# Fitting a Three-Helix Binder to a Greasy, Charge-Fringed Surface

The target was a DUF1573 domain-containing protein from *Winogradskyella* sp.; the sequence shown may be only one domain of it. The site posed a mixed chemical problem. Its helices offered many isoleucines and leucines, interrupted by lysines and arginines, while nearby strands and loops added acids and exposed backbone. A binder had to cover the grease without burying unpaired charge.

Every structure and every binding effect described here was computed, not measured.

The binder was a 76-residue protein of three helices. Edits were tried on the parent, meaning the best design so far, and were kept only if the prediction improved.

Target: MINGISSIMTSTNLLKRILRINIYIFSILYAITSCNSIDKYVSTIKINKDINLGIININDTVEKTLFIKNMSSVKLKINSIASSCECTLISFDNSLIKKNDSAYIRFQYIPESRGKFTKQIIIDANTKDPFTSINLTGEVY

Starting binder, the first parent: SYYDEAVRKYEELLEEFPDVAKIMRFARSNLLRYKEMLLDVVKNGSPAQRRIAEDLLVIEQVALDEIDEYLERARQ

Folding the sequences together gives this model.
């Protein structure tokens, strides 16, 4: 056991602190550089953040392809994508995406239980927000 | 404000995301990206901007170190 454990916050409390620091640093970066200056560092994107998968059978696997469009002169780079559960398999375009081009995100949703669900996919990319959240909703019968 | 909205969004995300290590890796990736921006401000910004960026670099390095310690333990 490492003797320094007593100085380590619980995992949830540590995560909250880390996320607040992320937001704080970006907010100050935004404030000390004008909007035009920040546009040199970050891509502006267009994406549908709410995806309704509809009614699906528990024995089916649902595959969807989403697109993130780069609306800016800064090339878009998707670094990683995570889902809120292991029931979702994800692949994505990891190249540099030029203005007005789109990056794909493919996912497979494998239902775990019957009923209405809400799952989240978060995207780490060079965008203004620390990460982009996509809600997947639907109902499994 | 942006800060308040972003904090609310992240706290809602924590309710839905059970895998802390995944979120930590995302936060780490963001901090590294912000580090690149901060270093650019140190090199190319005004003296006032540079001072602020240098203070933020200290704060984010502490956060990066804490994340790395957490992720190392989660690997065990």
């Amino acid at each position: 056991m490492i003797n320094g454990i007593s100085s380590i916050m619980t995992s949830t409390n540590l995560l909250k602190r880390i996320l607040r620091i992320n937001i704080y640093i970006f907010s100050i970066l935004y404030a000390i550089t004008s909007c035009n200056s920040i546009d040199k560092y970050v891509s502006t994107i267009k994406i549908n953040k709410d995806i309704n998968l509809g009614i699906i059978n528990i024995n089916d696997t649902v595959e969807k392809t989403l697109f993130i469009k780069n609306m800016s002169s800064v090339k878009l780079k998707i670094n990683s994508i995570a889902s809120s559960c292991e029931c979702t398999l994800i692949s994505f375009d990891n190249s540099l995406i030029k203005k007005n081009d789109s990056a794909y995100i493919r996912f497979q949703y494998i239902p775990e239980s019957r009923g209405k669900f809400t799952k989240q996919i978060i995207i780490d990319a060079n965008t203004k927000d620390p990460f982009t959240s996509i809600n997947l909703t639907g109902e499994v019968y | 404000s942006y800060y308040d909205e972003a904090v609310r969004k992240y706290e809602e995300l924590l309710e839905e995301f059970p895998d802390v290590a995944k979120i930590m890796r995302f936060a780490r990736s963001n901090l590294l990206r912000y580090k690149e921006m901060l270093l650019d401000v140190v090199k190319n910004g005004s003296p006032a901007q540079r001072r602020i960026a240098e203070d933020l670099l200290v704060i984010e390095q502490v956060a990066l170190d804490e994340i790395d310690e957490y992720l190392e333990r989660a690997r065990q």

## 1. Trial 1: F26K + Y34K

Comment attached to F26K + Y34K: seems to hurt binding badly, by prediction. Both positions are on helix 2. In the parent, Phe26 touched the target's Ile81, Ile122, Ile123 and Phe131, among others, and Tyr34 covered its Asn22, Ile25, Phe26 and Leu29. The model could not place either lysine reliably. Two positive charges probably suited these largely greasy surroundings poorly. The parent stayed unchanged.

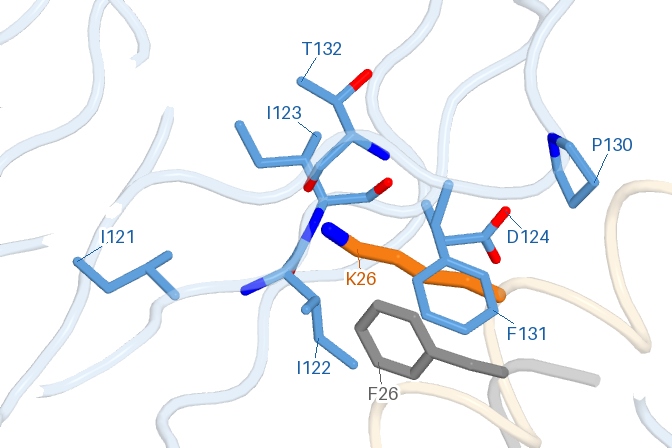
F26K laid onto the earlier design's pose, with the old side chain gray, the new one orange and target residues, including Ile122, Asp124 and Phe131, blue. These views use one predicted model apiece and draw its polar contacts as dashes; the text goes by what most predictions agree on, which may be fewer bonds.

## 2. Trial 2: Y10W + L14A + E66P

In silico, Y10W + L14A + E66P should lower affinity for the target by a large margin. On helix 1, Tyr10 had lain against the target's Ile23, Pro130 and Phe131 and hydrogen-bonded to the backbone of Phe131, while Leu14 had covered its Leu15, Lys16 and Leu19. On helix 3, Glu66 had formed a salt bridge with the target's Arg17. None of the replacements could be placed with confidence. Losing the acid opposite Arg17 may have contributed, but the three effects cannot be separated. The parent stayed.

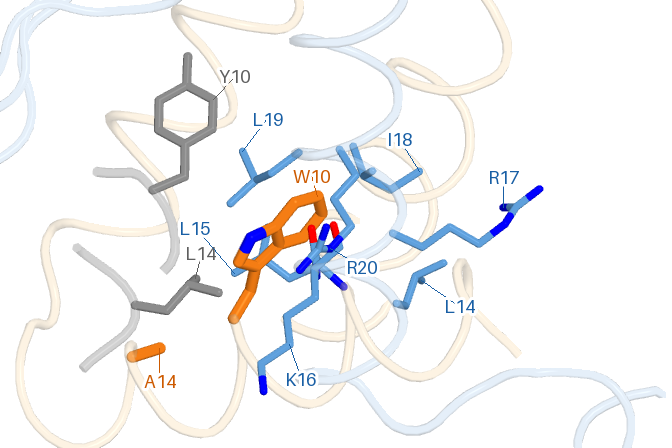
Y10W and L14A laid onto the earlier design's pose, near the target's Leu15, Lys16 and Leu19.

## 3. Trial 3: A27V + N30K

A27V + N30K in the binder is expected to raise affinity for the target. Both edits were on helix 2. Ala27 had only grazed the target; Val27 made firmer contact with its Asn22. Asn30 had hydrogen-bonded to the backbone of the target's Pro130, and Lys30 kept that bond while adding a salt bridge to Asp124. This new charge pairing probably helped, though the edits were not tested apart. Both were carried forward into the new parent.

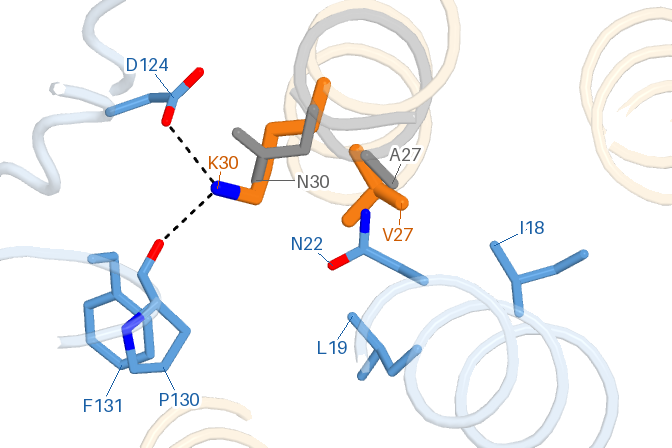
N30K and A27V, with the target's Asn22, Asp124 and Pro130 among the residues drawn.

## 4. Trial 4: V7L + F17N + V41I

In the presence of V7L + F17N + V41I, predicted binding to the target appears greatly diminished. On helix 1, Leu7 settled on the target's Ile23, which Val7 had only brushed. In the loop after it, Phe17 had covered Ala82, Ser83, Ser84 and Ile122; Asn17 kept Ser84 and hydrogen-bonded to the backbone of Ser83. On helix 2, Ile41 gained contact with Ile32. These local changes do not explain so large a drop. The parent stayed.

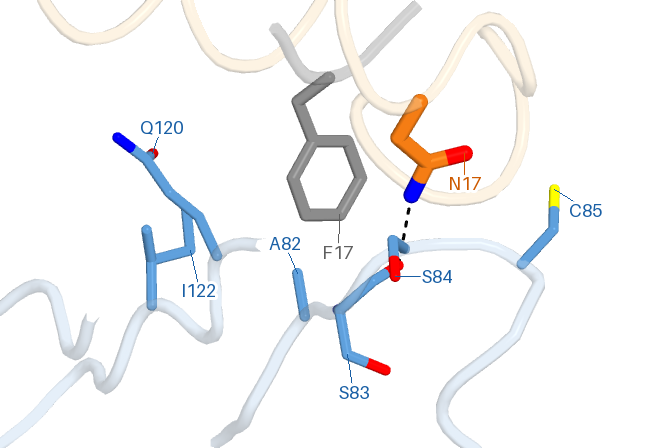
F17N beside the target's Ala82, Ser83, Ser84 and Ile122.

## 5. Trial 5: D19S + F26Y + A63T

Entry note: the D19S + F26Y + A63T variant of this binder is predicted to bind the target far less tightly than the parent. Residue 19, in a loop, had no steady target contact before or after. On helix 2, Tyr26 kept Phe26's contacts with the target's Ile122, Ile123, Asp124 and Phe131 and added hydrogen bonds to the backbone of Ile123 and Pro130. On helix 3, Thr63 kept Ile21 and gained Ile18. The contacts looked at least as good, so they leave the loss unexplained. The parent stayed.

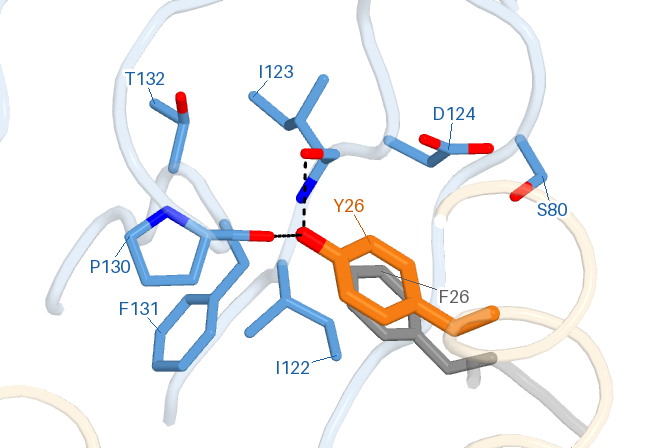
F26Y among the target's Ile122, Ile123, Asp124, Pro130 and Phe131.

## 6. Trial 6: M24E + A63G + E66K

Relative to the parent, M24E + A63G + E66K makes the predicted interaction with the target much weaker. On helix 2, Met24 had covered the target's Leu14, Leu15 and Ile18; Glu24 merely skimmed Ile18 and Asn22. On helix 3, Gly63 lost Ala63's firm contact with Ile21, and Lys66 gave up the salt bridge with Arg17 and moved to Tyr24. The whole pose shifted as well. An acid was probably a poor match for the greasy patch under residue 24. The parent stayed.

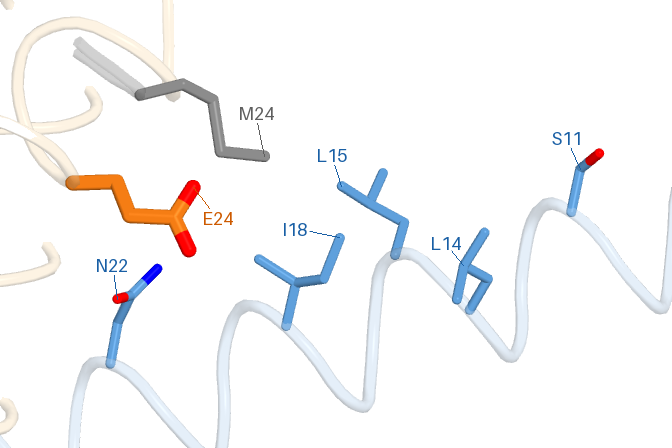
M24E near the target's Leu14, Leu15, Ile18 and Asn22.

## 7. Trial 7: A6K + K9F + L38Y

Comment attached to A6K + K9F + L38Y: seems to hurt binding, by prediction. On helix 1, Lys9 had formed a salt bridge with the target's Asp129 and touched Phe131. Lys6 took over that salt bridge, but gave up Ala6's contacts with Ile23 and Pro130, while Phe9 only grazed Ser133. On helix 2, Tyr38 stayed on Leu29, as Leu38 had. The charge pairing was moved rather than gained, and Phe9 found little greasy company, which may explain the loss. The parent stayed.

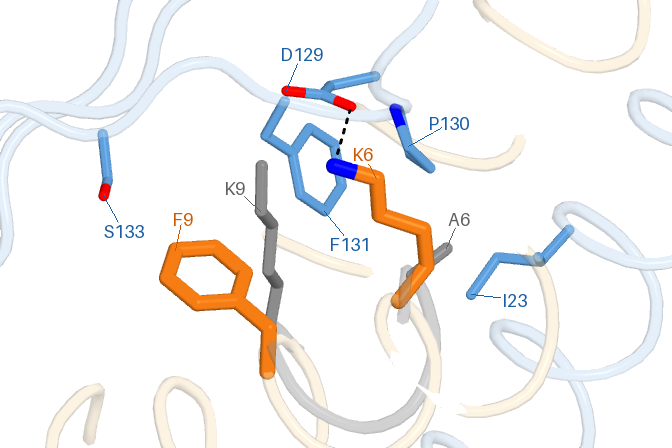
A6K and K9F, with the target's Ile23, Asp129, Phe131 and Ser133 among the residues drawn.

## 8. Trial 8: I23K + Y34L + E66L

In silico, I23K + Y34L + E66L should lower affinity for the target substantially. On helix 2, Lys23 still touched the target's Leu15, as Ile23 had, and Leu34 kept Tyr34's contacts with Ile25 and Phe26 while adding Asn22. On helix 3, Leu66 held on to Leu14 but lost the salt bridge with Arg17. That lost pairing is the clearest likely cost, though it was not isolated. The parent stayed.

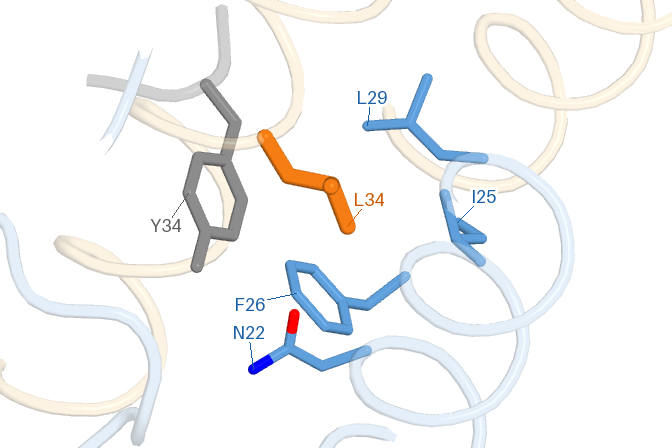
Y34L beside the target's Asn22, Ile25, Phe26 and Leu29.

## 9. Trial 9: K22R + Y34D + L38F

K22R + Y34D + L38F in the binder is expected to lower affinity for the target by a wide margin. All three edits were on helix 2. Lys22 had hydrogen-bonded to the backbone of the target's Ser83 and Cys85; Arg22 formed a salt bridge with Glu86 instead. Phe38 kept Leu29 and gained Ile25. Asp34, however, only skimmed Asn22 and Phe26, where Tyr34 had rested firmly on Ile25 and Phe26. A small, charged side chain probably served that greasy spot badly. The parent stayed.

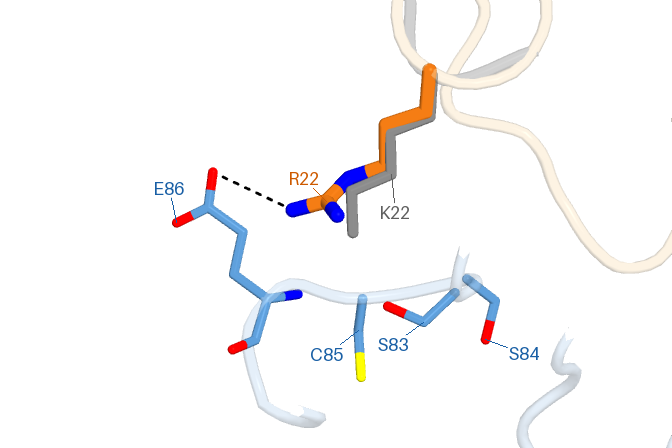
K22R near the target's Ser83, Cys85 and Glu86.

## 10. Trial 10: E11K + L13M + M37W

In the presence of E11K + L13M + M37W, predicted binding to the target appears severely diminished. On helix 1, Glu11 had formed a salt bridge with the target's Arg20, whereas Lys11 found no steady partner. Met13 kept Ile122 and Phe131 and added Phe26. On helix 2, Trp37 left Leu29 for Tyr41 and Asn126. The pose also shifted. Placing a positive charge where an acid had faced Arg20 was likely unfavorable. The parent stayed.

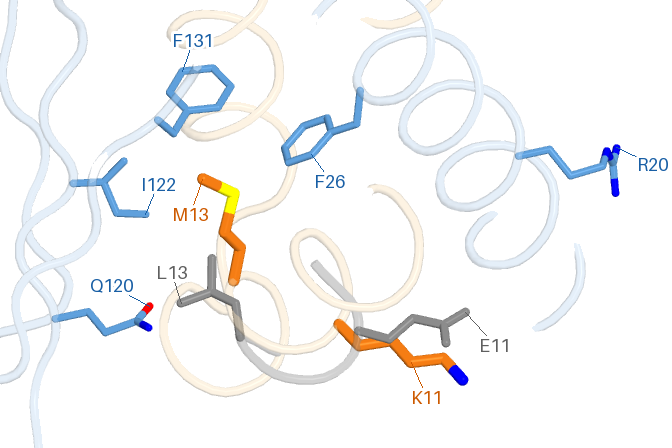
L13M and E11K, with the target's Arg20, Phe26, Ile122 and Phe131 among the residues drawn.

## 11. Trial 11: F26I + L31Q

Entry note: the F26I + L31Q variant of this binder is predicted to bind the target less tightly than the parent. Both edits were on helix 2. Ile26 kept the target's Asp124 and Phe131 but lost Ile122 and Ile123, which Phe26 had covered. Gln31 stayed on Asn22, just as Leu31 had. The smaller side chain at 26 probably left some of the greasy surface uncovered. The parent stayed.

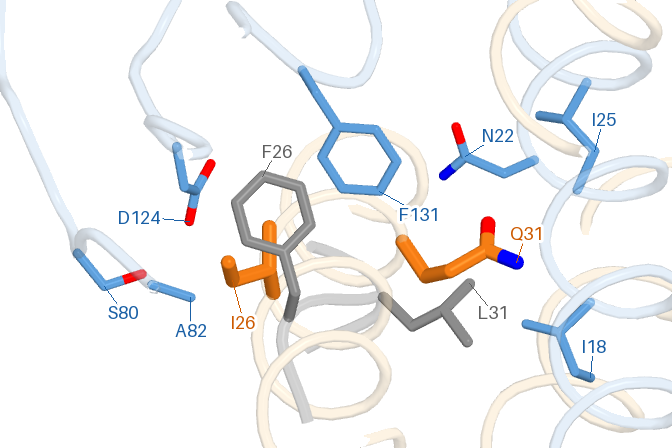
F26I and L31Q, with the target's Asn22, Asp124 and Phe131 among the residues drawn.

## 12. Trial 12: A6L + K9I + L14D

Relative to the parent, A6L + K9I + L14D makes the predicted interaction with the target far weaker. All three edits were on helix 1. Leu6 kept the target's Ile23 and Pro130 and added Phe26 and Phe131. Ile9 kept Phe131 but lost the salt bridge with Asp129. Asp14 only grazed Leu15, where Leu14 had covered both Leu15 and Lys16. Extra grease at 6 evidently did not make up for the other changes, perhaps because an acid fitted poorly beside Leu15. The parent stayed.

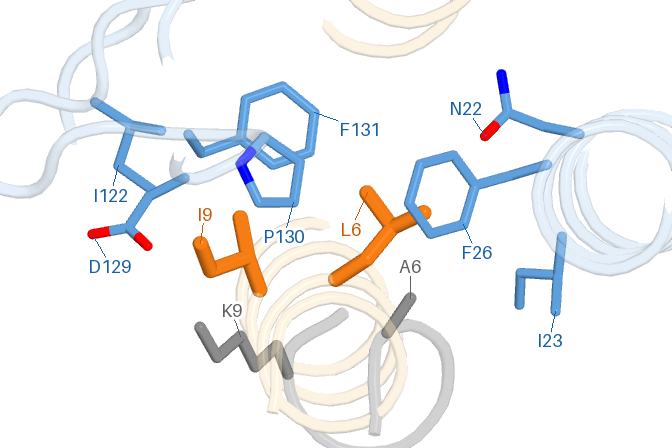
A6L and K9I near the target's Ile23, Phe26, Asp129 and Phe131.

## 13. Trial 13: Y10Q + D19F + V20F

Comment attached to Y10Q + D19F + V20F: seems to hurt binding heavily, by prediction. On helix 1, Tyr10 had touched the target's Leu19, Ile23, Pro130 and Phe131. Asp19, in the loop, had no steady contact, and Val20, at the start of helix 2, had rested on Leu15. The model gave no trustworthy placement for the new side chains. Polar glutamine was probably a poor stand-in for tyrosine in such greasy company. The parent stayed.

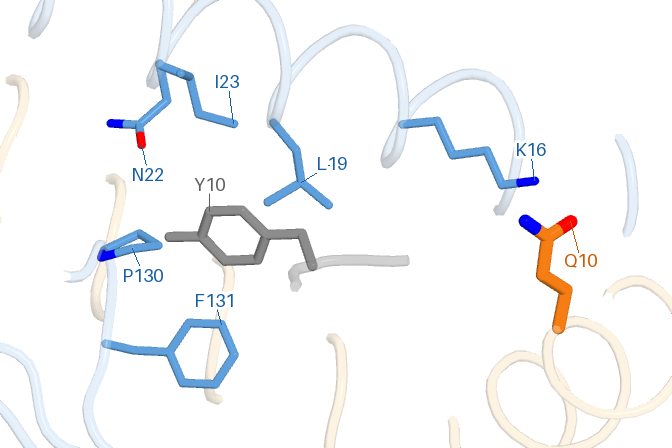
Y10Q laid onto the earlier design's pose, near the target's Leu19, Ile23, Pro130 and Phe131.

## 14. Trial 14: F17N + S29N + R33L

In silico, F17N + S29N + R33L should raise affinity for the target. In the loop, Asn17 again exchanged Phe17's broader contacts for a hydrogen bond to the backbone of the target's Ser83. On helix 2, Asn29 hydrogen-bonded to Asp124, where Ser29 had only grazed Ser80. Leu33 gave up Arg33's salt bridge with Asp124 and covered Tyr41, Val42 and Asn126 instead. Asn29 may have partly made up for that lost pairing. F17N had also appeared in Trial 4's losing set, so its own effect is unclear. All three edits joined the parent.

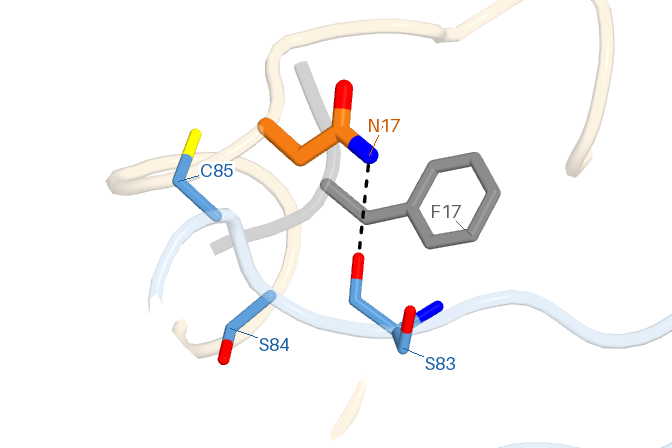
F17N, with the old binder laid onto the new pose, beside the target's Ser83, Ser84 and Cys85.

## 15. Trial 15: V20T + F26M + E60M

V20T + F26M + E60M in the binder is expected to raise affinity for the target. On helix 2, Thr20 grazed the target's Ser11, as Val20 had. Met26 kept Ala82, Ile122 and Asp124, gained Ile123 and released Ser80 and Ile81. On helix 3, Met60 stayed on Ile25, as Glu60 had. Replacing a charge with a greasy side chain beside Ile25 may have helped, but no edit was isolated. All three were carried forward.

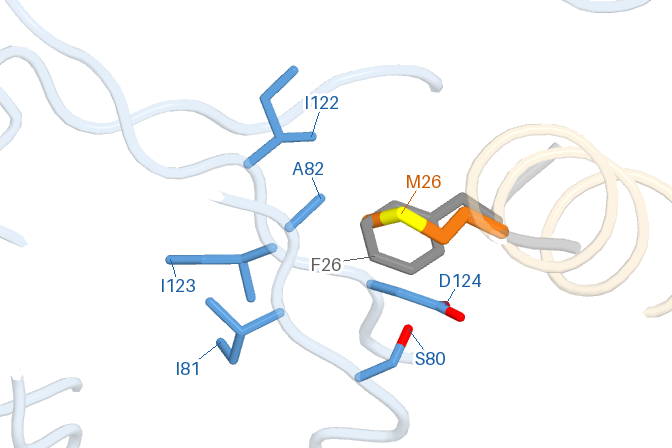
F26M among the target's Ser80, Ile81, Ala82, Ile122, Ile123 and Asp124.

## 16. Trial 16: Y3W + L31I

In the presence of Y3W + L31I, predicted binding to the target appears strongly diminished. On helix 1, Tyr3 had hydrogen-bonded to the target's Arg20 and to the backbone of Lys16, while touching Leu19, Arg20 and Ile23. Trp3 kept only Ile23. On helix 2, Ile31 remained on Asn22, as Leu31 had. The lost hydrogen bonds probably mattered. The parent stayed.

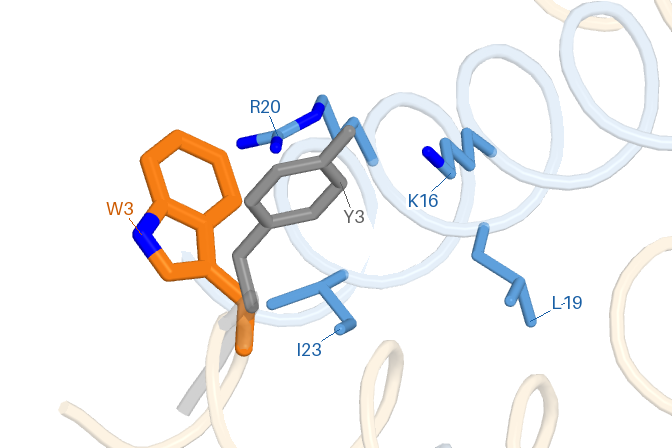
Y3W near the target's Lys16, Leu19, Arg20 and Ile23.

## The final design

The overall best was the parent left by Trial 15, carrying F17N, V20T, F26M, A27V, S29N, N30K, R33L and E60M. It was predicted to bind far better than the starting design, with a confident interface. Whether it really binds is unknown.

Final binder: SYYDEAVRKYEELLEENPDTAKIMRMVRNKLLLYKEMLLDVVKNGSPAQRRIAEDLLVIMQVALDEIDEYLERARQ

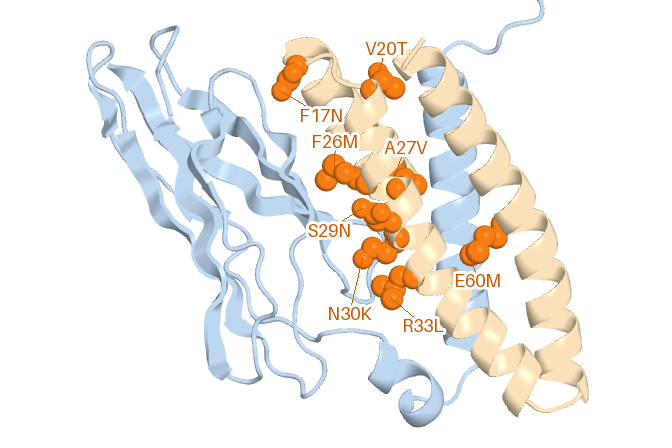
The whole final complex, target pale blue and binder pale orange, with side chains that differ from the start as orange spheres.

## What this target wants from a binder

The predictions favor greasy side chains along helix 2: Met24 on the target's Leu14 and Leu15, Met26 on Ala82, Ile122 and Ile123, and Leu33 on Tyr41 and Val42. At 26, methionine came through in a winning set, while lysine, tyrosine and isoleucine appeared only in losing ones. Tyrosine looks worth keeping at 3, 10 and 34, since every set that replaced one lost, though always alongside other edits.

Polar side chains are favored where they have a partner. Asn29 met Asp124, Lys30 reached the loop backbone around Asp129, and Asn17 reached the backbone of Ser83. Acids suit 11 and 66, facing Lys16 and Arg17 in the final model; every set that removed either one lost. Lys9 also looks worth keeping, as both sets that replaced it with a greasy residue lost.

The predictions advise against putting charge on the greasy patches under 24, 26 and 34, and against removing acids that face the target's basic residues. They also warn against judging by contacts alone: several sets gained contacts and still lost. Because edits were always tested together, these preferences are best treated as leads to test one at a time.